Student: What surface does this minibinder cover on its target, an ATPase from Pyrobaculum?

Tutor: It covers a long helical face, where a stripe of leucines, isoleucines and valines runs between charged side chains. The binder's second and third helices supply most of the contact. Every structure and mutation effect here comes from computation, not measurement.

Student: The target sequence is: MLKLDEILKKLEEVDRVVKSIDDVKRQVISNIDSISKRHSDEIAKKIEEIVKSAIAEYKAKAIEEAKREAERINKETEEKIKAITTKYQERKADIVKRALEALNL

The starting binder, 93 residues long, is: SNHFPPERRAARELVREAKKAAKELGEKETIDFVDASEKAFKEGFDVLDQAVDLLPTLSKKEAKRLIRKAARLFNRLSNLHGSLQPVIAKINS

Structure prediction before any mutation:
């Protein structure tokens, strides 16, 4: 009788303790969610900054490469014009030389 | 004696994981919740073992009363076990 009553009381007391712990579960999860959201927002902001920086760097490199290509094209065009001009001048001199030879003699 | 070995093992393993997660989080209320849960599992299974040990000595009427209370506590411990899993998941997410 004393042994049974003691165990019954202990069962009721532990039951009450377990229920009270379980009842605060929602608050614990809410606290963790708040902490996790704050950390997640900070990480997201850092990632956004890294991505923006990488895009800006890529754009800067693309602009610089376009500038270099434009410079190469201009230089090649300049050299081609010079080569044509030189060939024209050489041919002109040859035509004059042959005309002078034909007149003398 | 030990009448709930799989349930005790499951609770111990879950508490171990919860303690590791709570320590890494460093949040006092969460650590206190896990510590309280550990103590409750131990005390709960200890008294359930005592209840099972006592059953063969009881009349049908007495056994019915004891089983009803024991079953309720067992259900409470099961709910608490189920409650710890989301806590661990939230910390690790």
């Amino acid at each position: 009788m004393l042994k049974l009553d003691e165990i019954l009381k202990k069962l009721e007391e532990v039951d009450r303790v377990v229920k009270s712990i379980d009842d605060v579960k929602r608050q614990v999860i809410s606290n963790i969610d708040s902490i996790s959201k704050r950390h997640s927002d900070e990480i997201a902001k850092k990632i956004e900054e890294i991505v923006k920086s990488a895009i800006a760097e890529y754009k800067a490199k693309a602009i610089e490469e376009a500038k270099r290509e434009a410079e190469r094209i201009n230089k090649e065009t300049e050299e081609k014009i010079k080569a044509i001009t030189t060939k024209y001048q050489e041919r002109k001199a040859d035509i004059v030389k042959r005309a002078l030879e034909a007149l003398n003699l | 004696s030990n009448h709930f070995p799989p349930e005790r093992r499951a609770a111990r393993e879950l508490v171990r994981e919860a303690k590791k997660a709570a320590k890494e989080l460093g949040e006092k209320e969460t650590i206190d919740f896990v510590d309280a849960s550990e103590k409750a599992f131990k005390e709960g299974f200890d008294v359930l073992d005592q209840a099972v040990d006592l059953l063969p000595t009881l009349s049908k009427k007495e056994a019915k009363r004891l089983i009803r209370k024991a079953a309720r506590l067992f259900n409470r411990l099961s709910n608490l076990h189920g409650s710890l899993q989301p806590v661990i998941a939230k910390i690790n997410s």

With that as the baseline, what does S83->E do?

Tutor: It is predicted to impair binding. Binder S83, in helix 3, hydrogen bonds to target D22 and K25. With glutamate, the binder cannot be placed reliably. A longer, negative side chain may sit badly beside D22, but that is an inference. S83 stays.

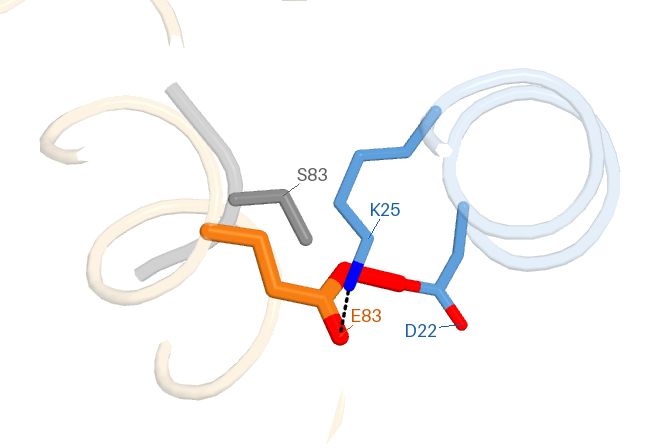
S83->E beside target D22 and K25, with the old side chain gray, the new one orange and target residues blue. Throughout, dashed lines are the polar contacts of just the one model drawn; the text goes by what most predictions agree on, which may be fewer bonds.

Student: What about T30->F in helix 2?

Tutor: That design is expected to be a weaker binder. T30 rests against target V28, while the mutant has no dependable modelled arrangement. The aromatic ring may be too bulky here, even against a hydrophobic surface.

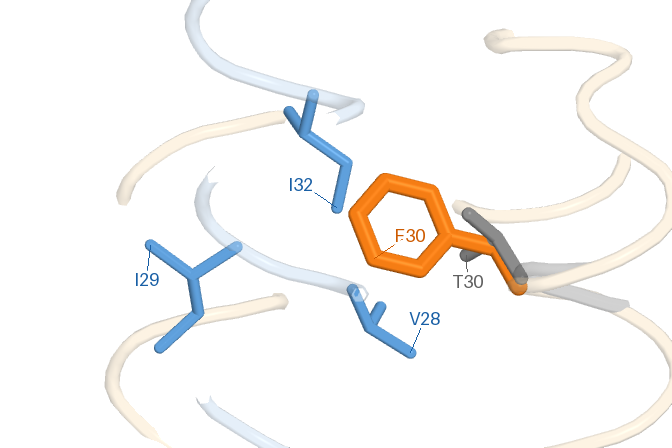
T30->F laid onto the earlier design's pose, with target V28, I29 and I32.

Student: And R65->I in helix 3?

Tutor: Predicted binding is about the same. Arginine only grazes target L8, and isoleucine packs against it. Binder L54 also trades target K3 for M1. These changes bring no clear benefit, so the baseline keeps R65.

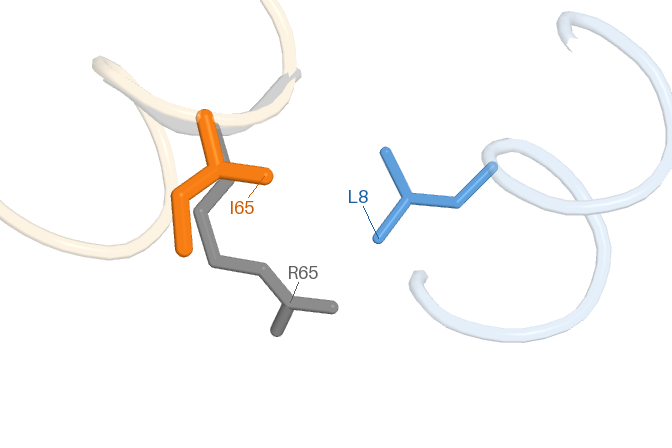
R65->I near target L8, with the old binder laid onto the new pose.

Student: How does L25->A in helix 1 fare?

Tutor: It is computed to be unfavorable. Binder L25 covers target I35 at one end of the stripe. Alanine probably cannot reach that far, though the mutant complex is too uncertain to show its contacts.

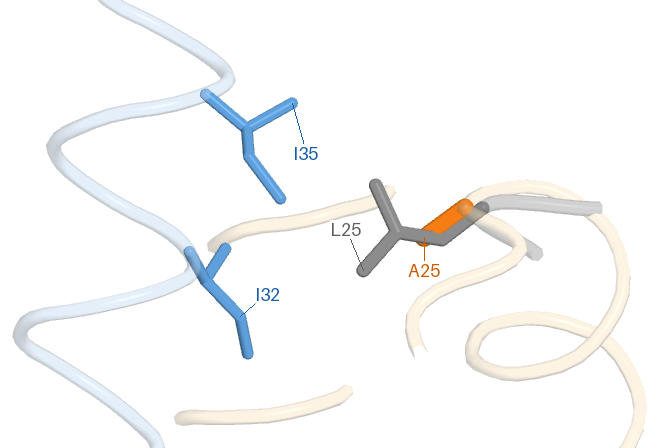
L25->A laid onto the earlier design's pose, with target I32 and I35.

Student: What happens with E43->W in helix 2?

Tutor: This mutation is predicted to improve binding. Glutamate hardly reaches target V14, whereas tryptophan lies across E13, V14 and V17. Its broad ring plausibly buries the valines far better than a charged group can. Hydrogen bonds also appear from binder E29 to target N31 and from binder Q50 to target K10, while binder L73 loses target D15. This design becomes the baseline.

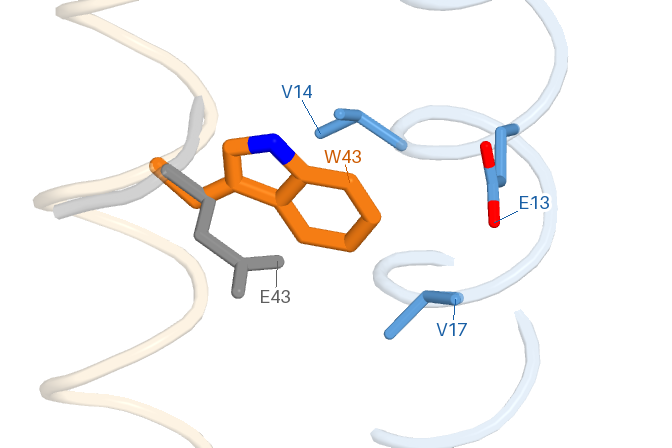
E43->W with target E13, V14 and V17.

Student: On that baseline, what does V87->L do?

Tutor: A weaker binder is expected. In helix 3, valine meets target V28, but leucine meets I32 instead, and binder L80 loses touch with target D22. Both side chains are hydrophobic, so shape and reach seem to matter. V87 stays.

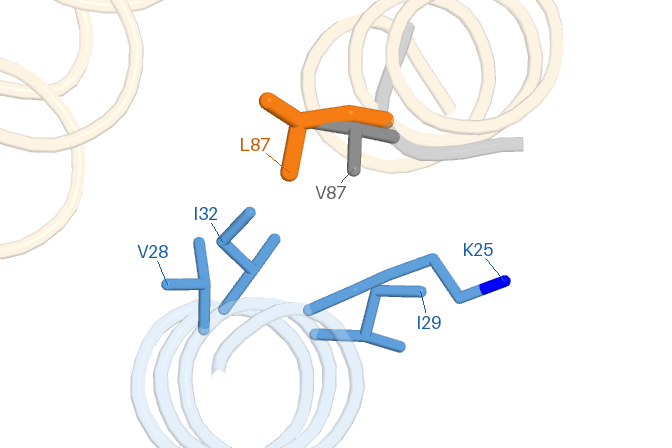
V87->L among target K25, V28, I29 and I32.

Student: How about E29->S in helix 2?

Tutor: It is computed to be favorable, and joins W43 in the baseline. Both side chains hydrogen bond to target N31, and binder L73 regains target D15. Serine may make the bond with less flexibility to give up, but the contacts alone don't settle the reason.

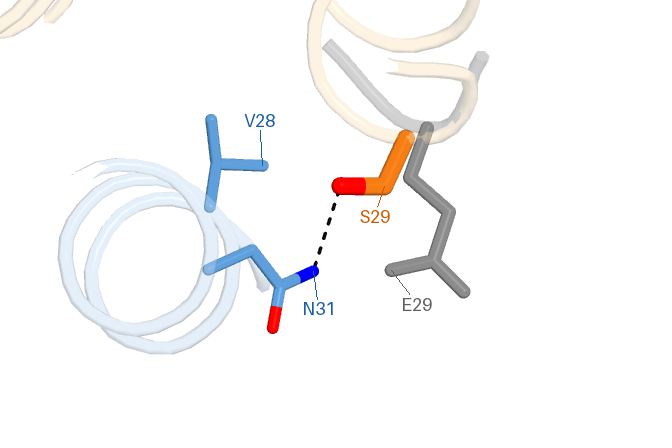
E29->S with target V28 and N31.

Student: And A40->G, in the same helix?

Tutor: The computed effect is neutral. Either residue only brushes target V18 and I21, so the methyl group seems to add little to the interface. The baseline keeps alanine.

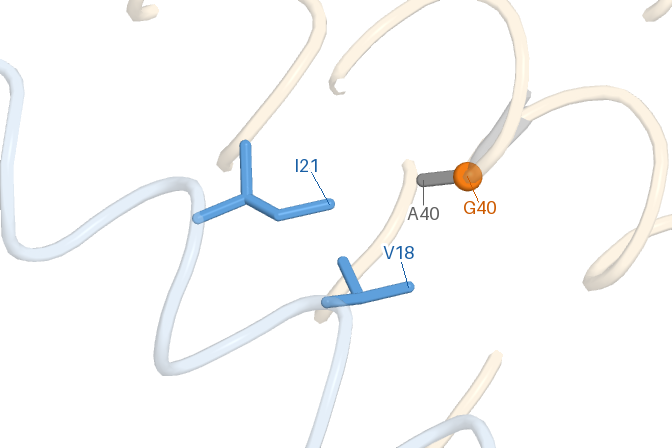
A40->G near target V18 and I21.

Student: What does I91->Y do at the end of helix 3?

Tutor: It is predicted to impair binding. Isoleucine packs against target I32, while tyrosine finds no lasting partner. Nearby, binder K90 loses target I29 and binder P86 picks it up, among other rearrangements. The larger, polar-tipped ring apparently fails to replace the aliphatic fit against I32.

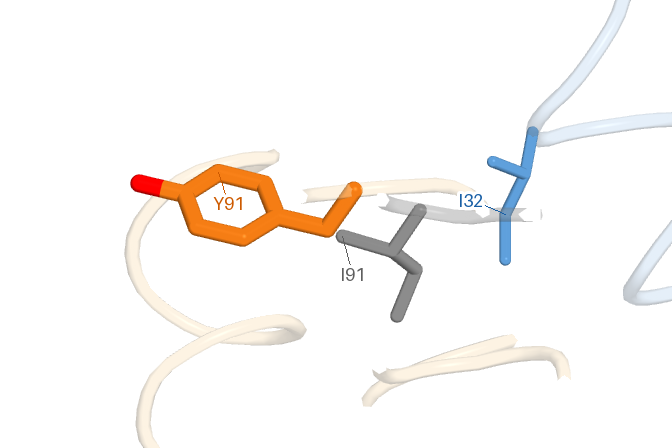
I91->Y beside target I32.

Student: What about a different aromatic, W43->F?

Tutor: That design is expected to be a weaker binder. Phenylalanine keeps target V14 but gives up E13 and V17. Binder A70 and L73 also lose target L11 and D15, respectively. The smaller ring seems unable to span this patch, so W43 stays.

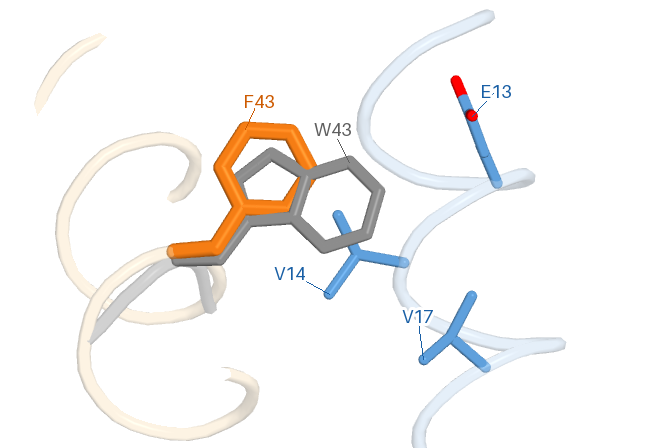
W43->F with target E13, V14 and V17.

Student: How does S83->E fare with W43 and S29 present?

Tutor: It is again computed to be unfavorable. This time glutamate forms a salt bridge with target K25, but it loses serine's hydrogen bond to D22 and puts negative charge near that aspartate. Binder N79 gains a hydrogen bond to D22, while binder Q50 and L80 lose target I7 and D22, respectively. Repulsion and lost packing plausibly outweigh the gains.

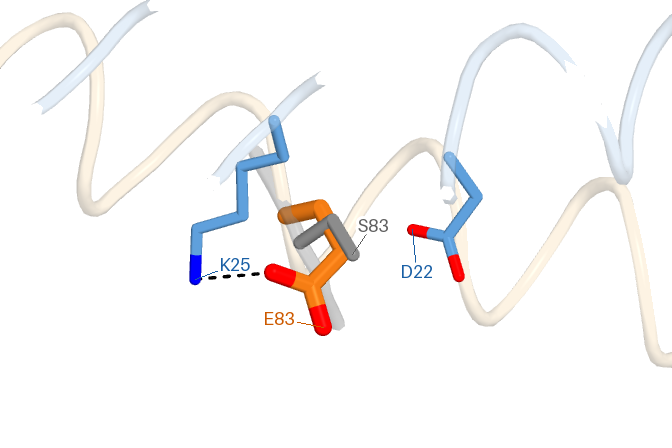
S83->E with target D22 and K25.

Student: And W43->A?

Tutor: The mutation is predicted to impair binding. Alanine retains target V14 but reaches neither E13 nor V17. Together with glutamate and phenylalanine, it suggests that tryptophan's advantage is covering the whole patch.

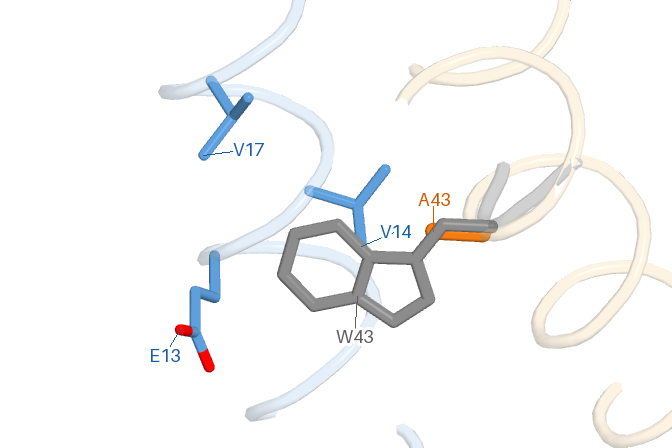
W43->A beside target E13, V14 and V17.

Student: What comes of L80->M in helix 3?

Tutor: A weaker binder is expected. Leucine contacts target V18 and D22, whereas methionine contacts V18 and I21, and binder L73 loses target D15. That exchange doesn't clearly explain the result, though methionine's flexible chain may cost more to hold in place. L80 stays.

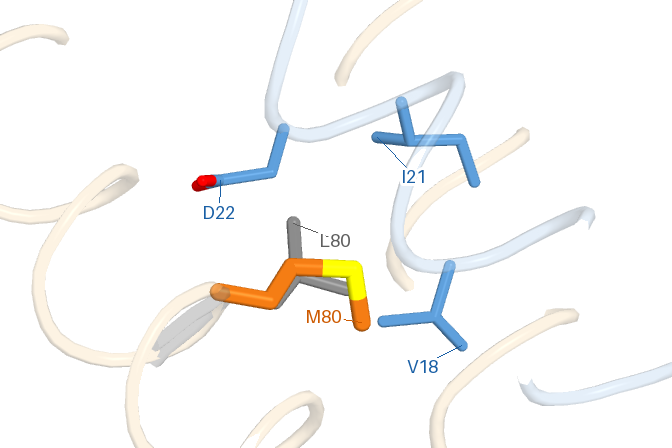
L80->M with target V18, I21 and D22.

Student: What about P86->E, further along that helix?

Tutor: This design is expected to be a stronger binder, and becomes the baseline. Proline has no consistent target contact, while glutamate lies against target K25 and forms a salt bridge with it. Binder R72 and L73 stop packing against target D15, though the R72 salt bridge survives. Unlike E83, E86 reaches K25 with no apparent conflict with D22. Removing proline may also help the helix, and this mutation cannot separate those effects.

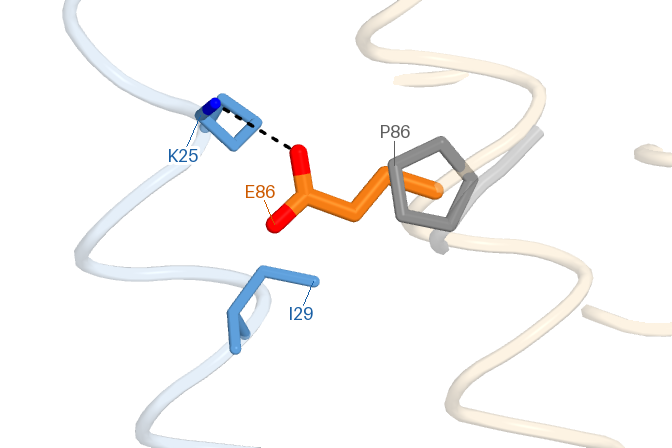
P86->E near target K25 and I29, with the old binder laid onto the new pose.

Student: What does K69->A in helix 3 do?

Tutor: Binding is predicted to stay about level. Lysine packs against target L8, L11 and E12 and forms a salt bridge with E12, while alanine keeps only L11. The binder shifts and its L73 regains target D15, which may compensate. A modelled salt bridge can evidently be dispensable, although the baseline retains K69.

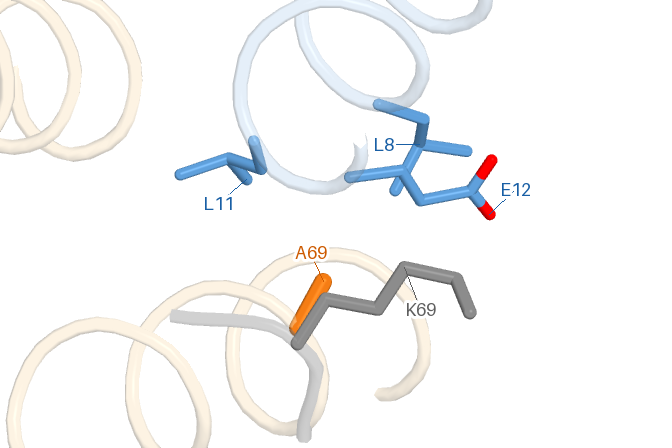
K69->A with target L8, L11 and E12.

Student: And A40->G, now that E86 is present?

Tutor: It is again computed to be neutral. Both residues merely skim target V18 and I21. Binder R72 recovers its packing against target D15 with no evident benefit, so A40 stays.

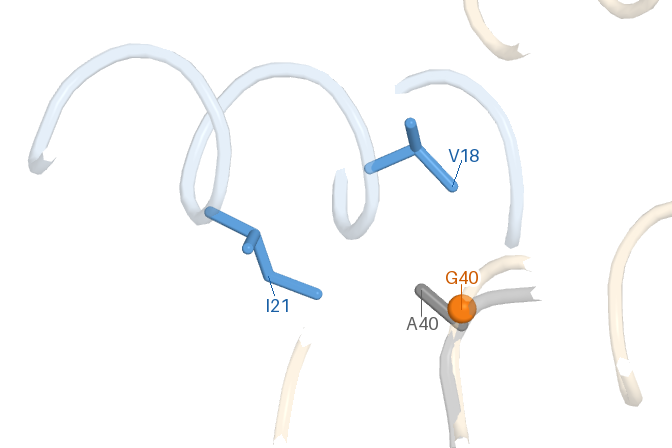
A40->G beside target V18 and I21.

Student: How does I67->W in helix 3 fare?

Tutor: The design is expected to bind about as well as the baseline, which keeps I67. Neither side chain holds a contact with the target, so the extra bulk presumably adds nothing to the interface.

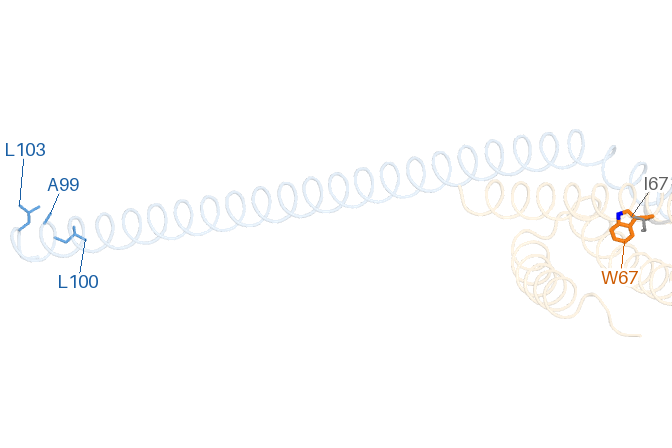
I67->W with target A99, L100 and L103.

Student: What about F74->M in the same helix?

Tutor: Predicted binding hardly changes. Neither phenylalanine nor methionine engages the target consistently, which fits a position outside the binding surface. F74 stays.

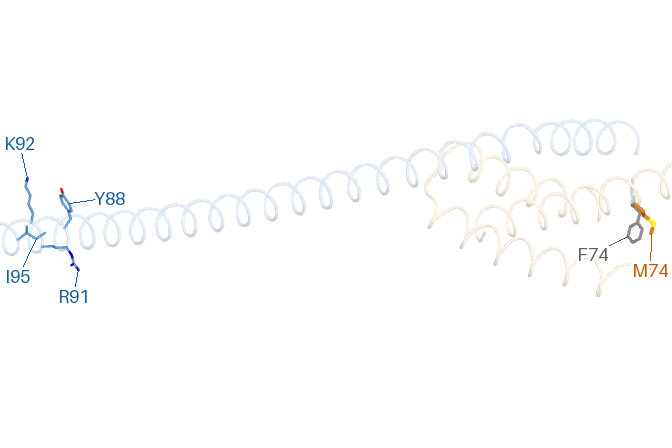
F74->M with target Y88, R91, K92 and I95.

Student: Which design ranks best overall?

Tutor: The one carrying E43->W, E29->S and P86->E. It is expected to be a far stronger binder than the start, and its interface is modelled with confidence.

Its sequence is: SNHFPPERRAARELVREAKKAAKELGEKSTIDFVDASEKAFKWGFDVLDQAVDLLPTLSKKEAKRLIRKAARLFNRLSNLHGSLQEVIAKINS

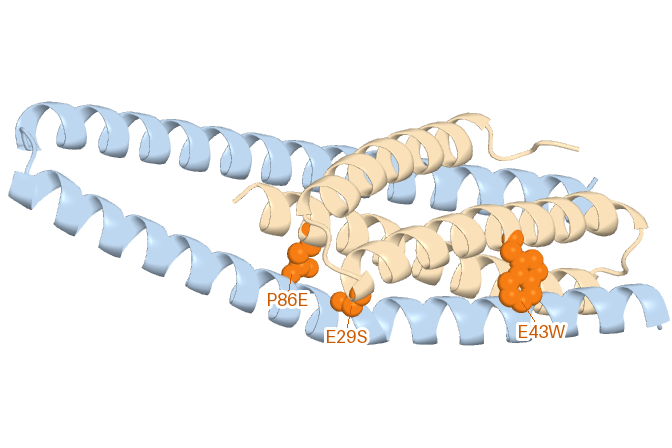
The whole final complex, with the target pale blue, the binder pale orange and side chains that differ from the start as orange spheres.

Student: So what does this target want from a binder?

Tutor: The predictions favor hydrophobic cover along the whole stripe. Binder L54, L58 and L66 cover the end around target L4, while V47, L73, L77 and F33 line the middle, although no mutation tests those positions. Among those tested, the preference is for a broad tryptophan at binder position 43 over target E13, V14 and V17, leucine at 80 against V18, compact T30 and V87 against V28, and aliphatic L25 and I91 around I32 and I35.

Along the polar edges, the predictions favor serines at binder positions 29 and 83, bonding to target N31 and D22, and glutamate at 86, pairing with target K25. Binder R72 and R76 pair with target D15, and K90 with D33, but their individual worth is untested. The mutations at binder positions 40, 65, 67, 69 and 74 make little computed difference.

The predictions argue against glutamate at 83 beside target D22, bulky aromatics at 30 or 91, smaller side chains at 25 or 43, and even the mild-looking L80->M and V87->L. They favor hydrophobic side chains sized to each patch, and charges that reach a partner without approaching a like charge.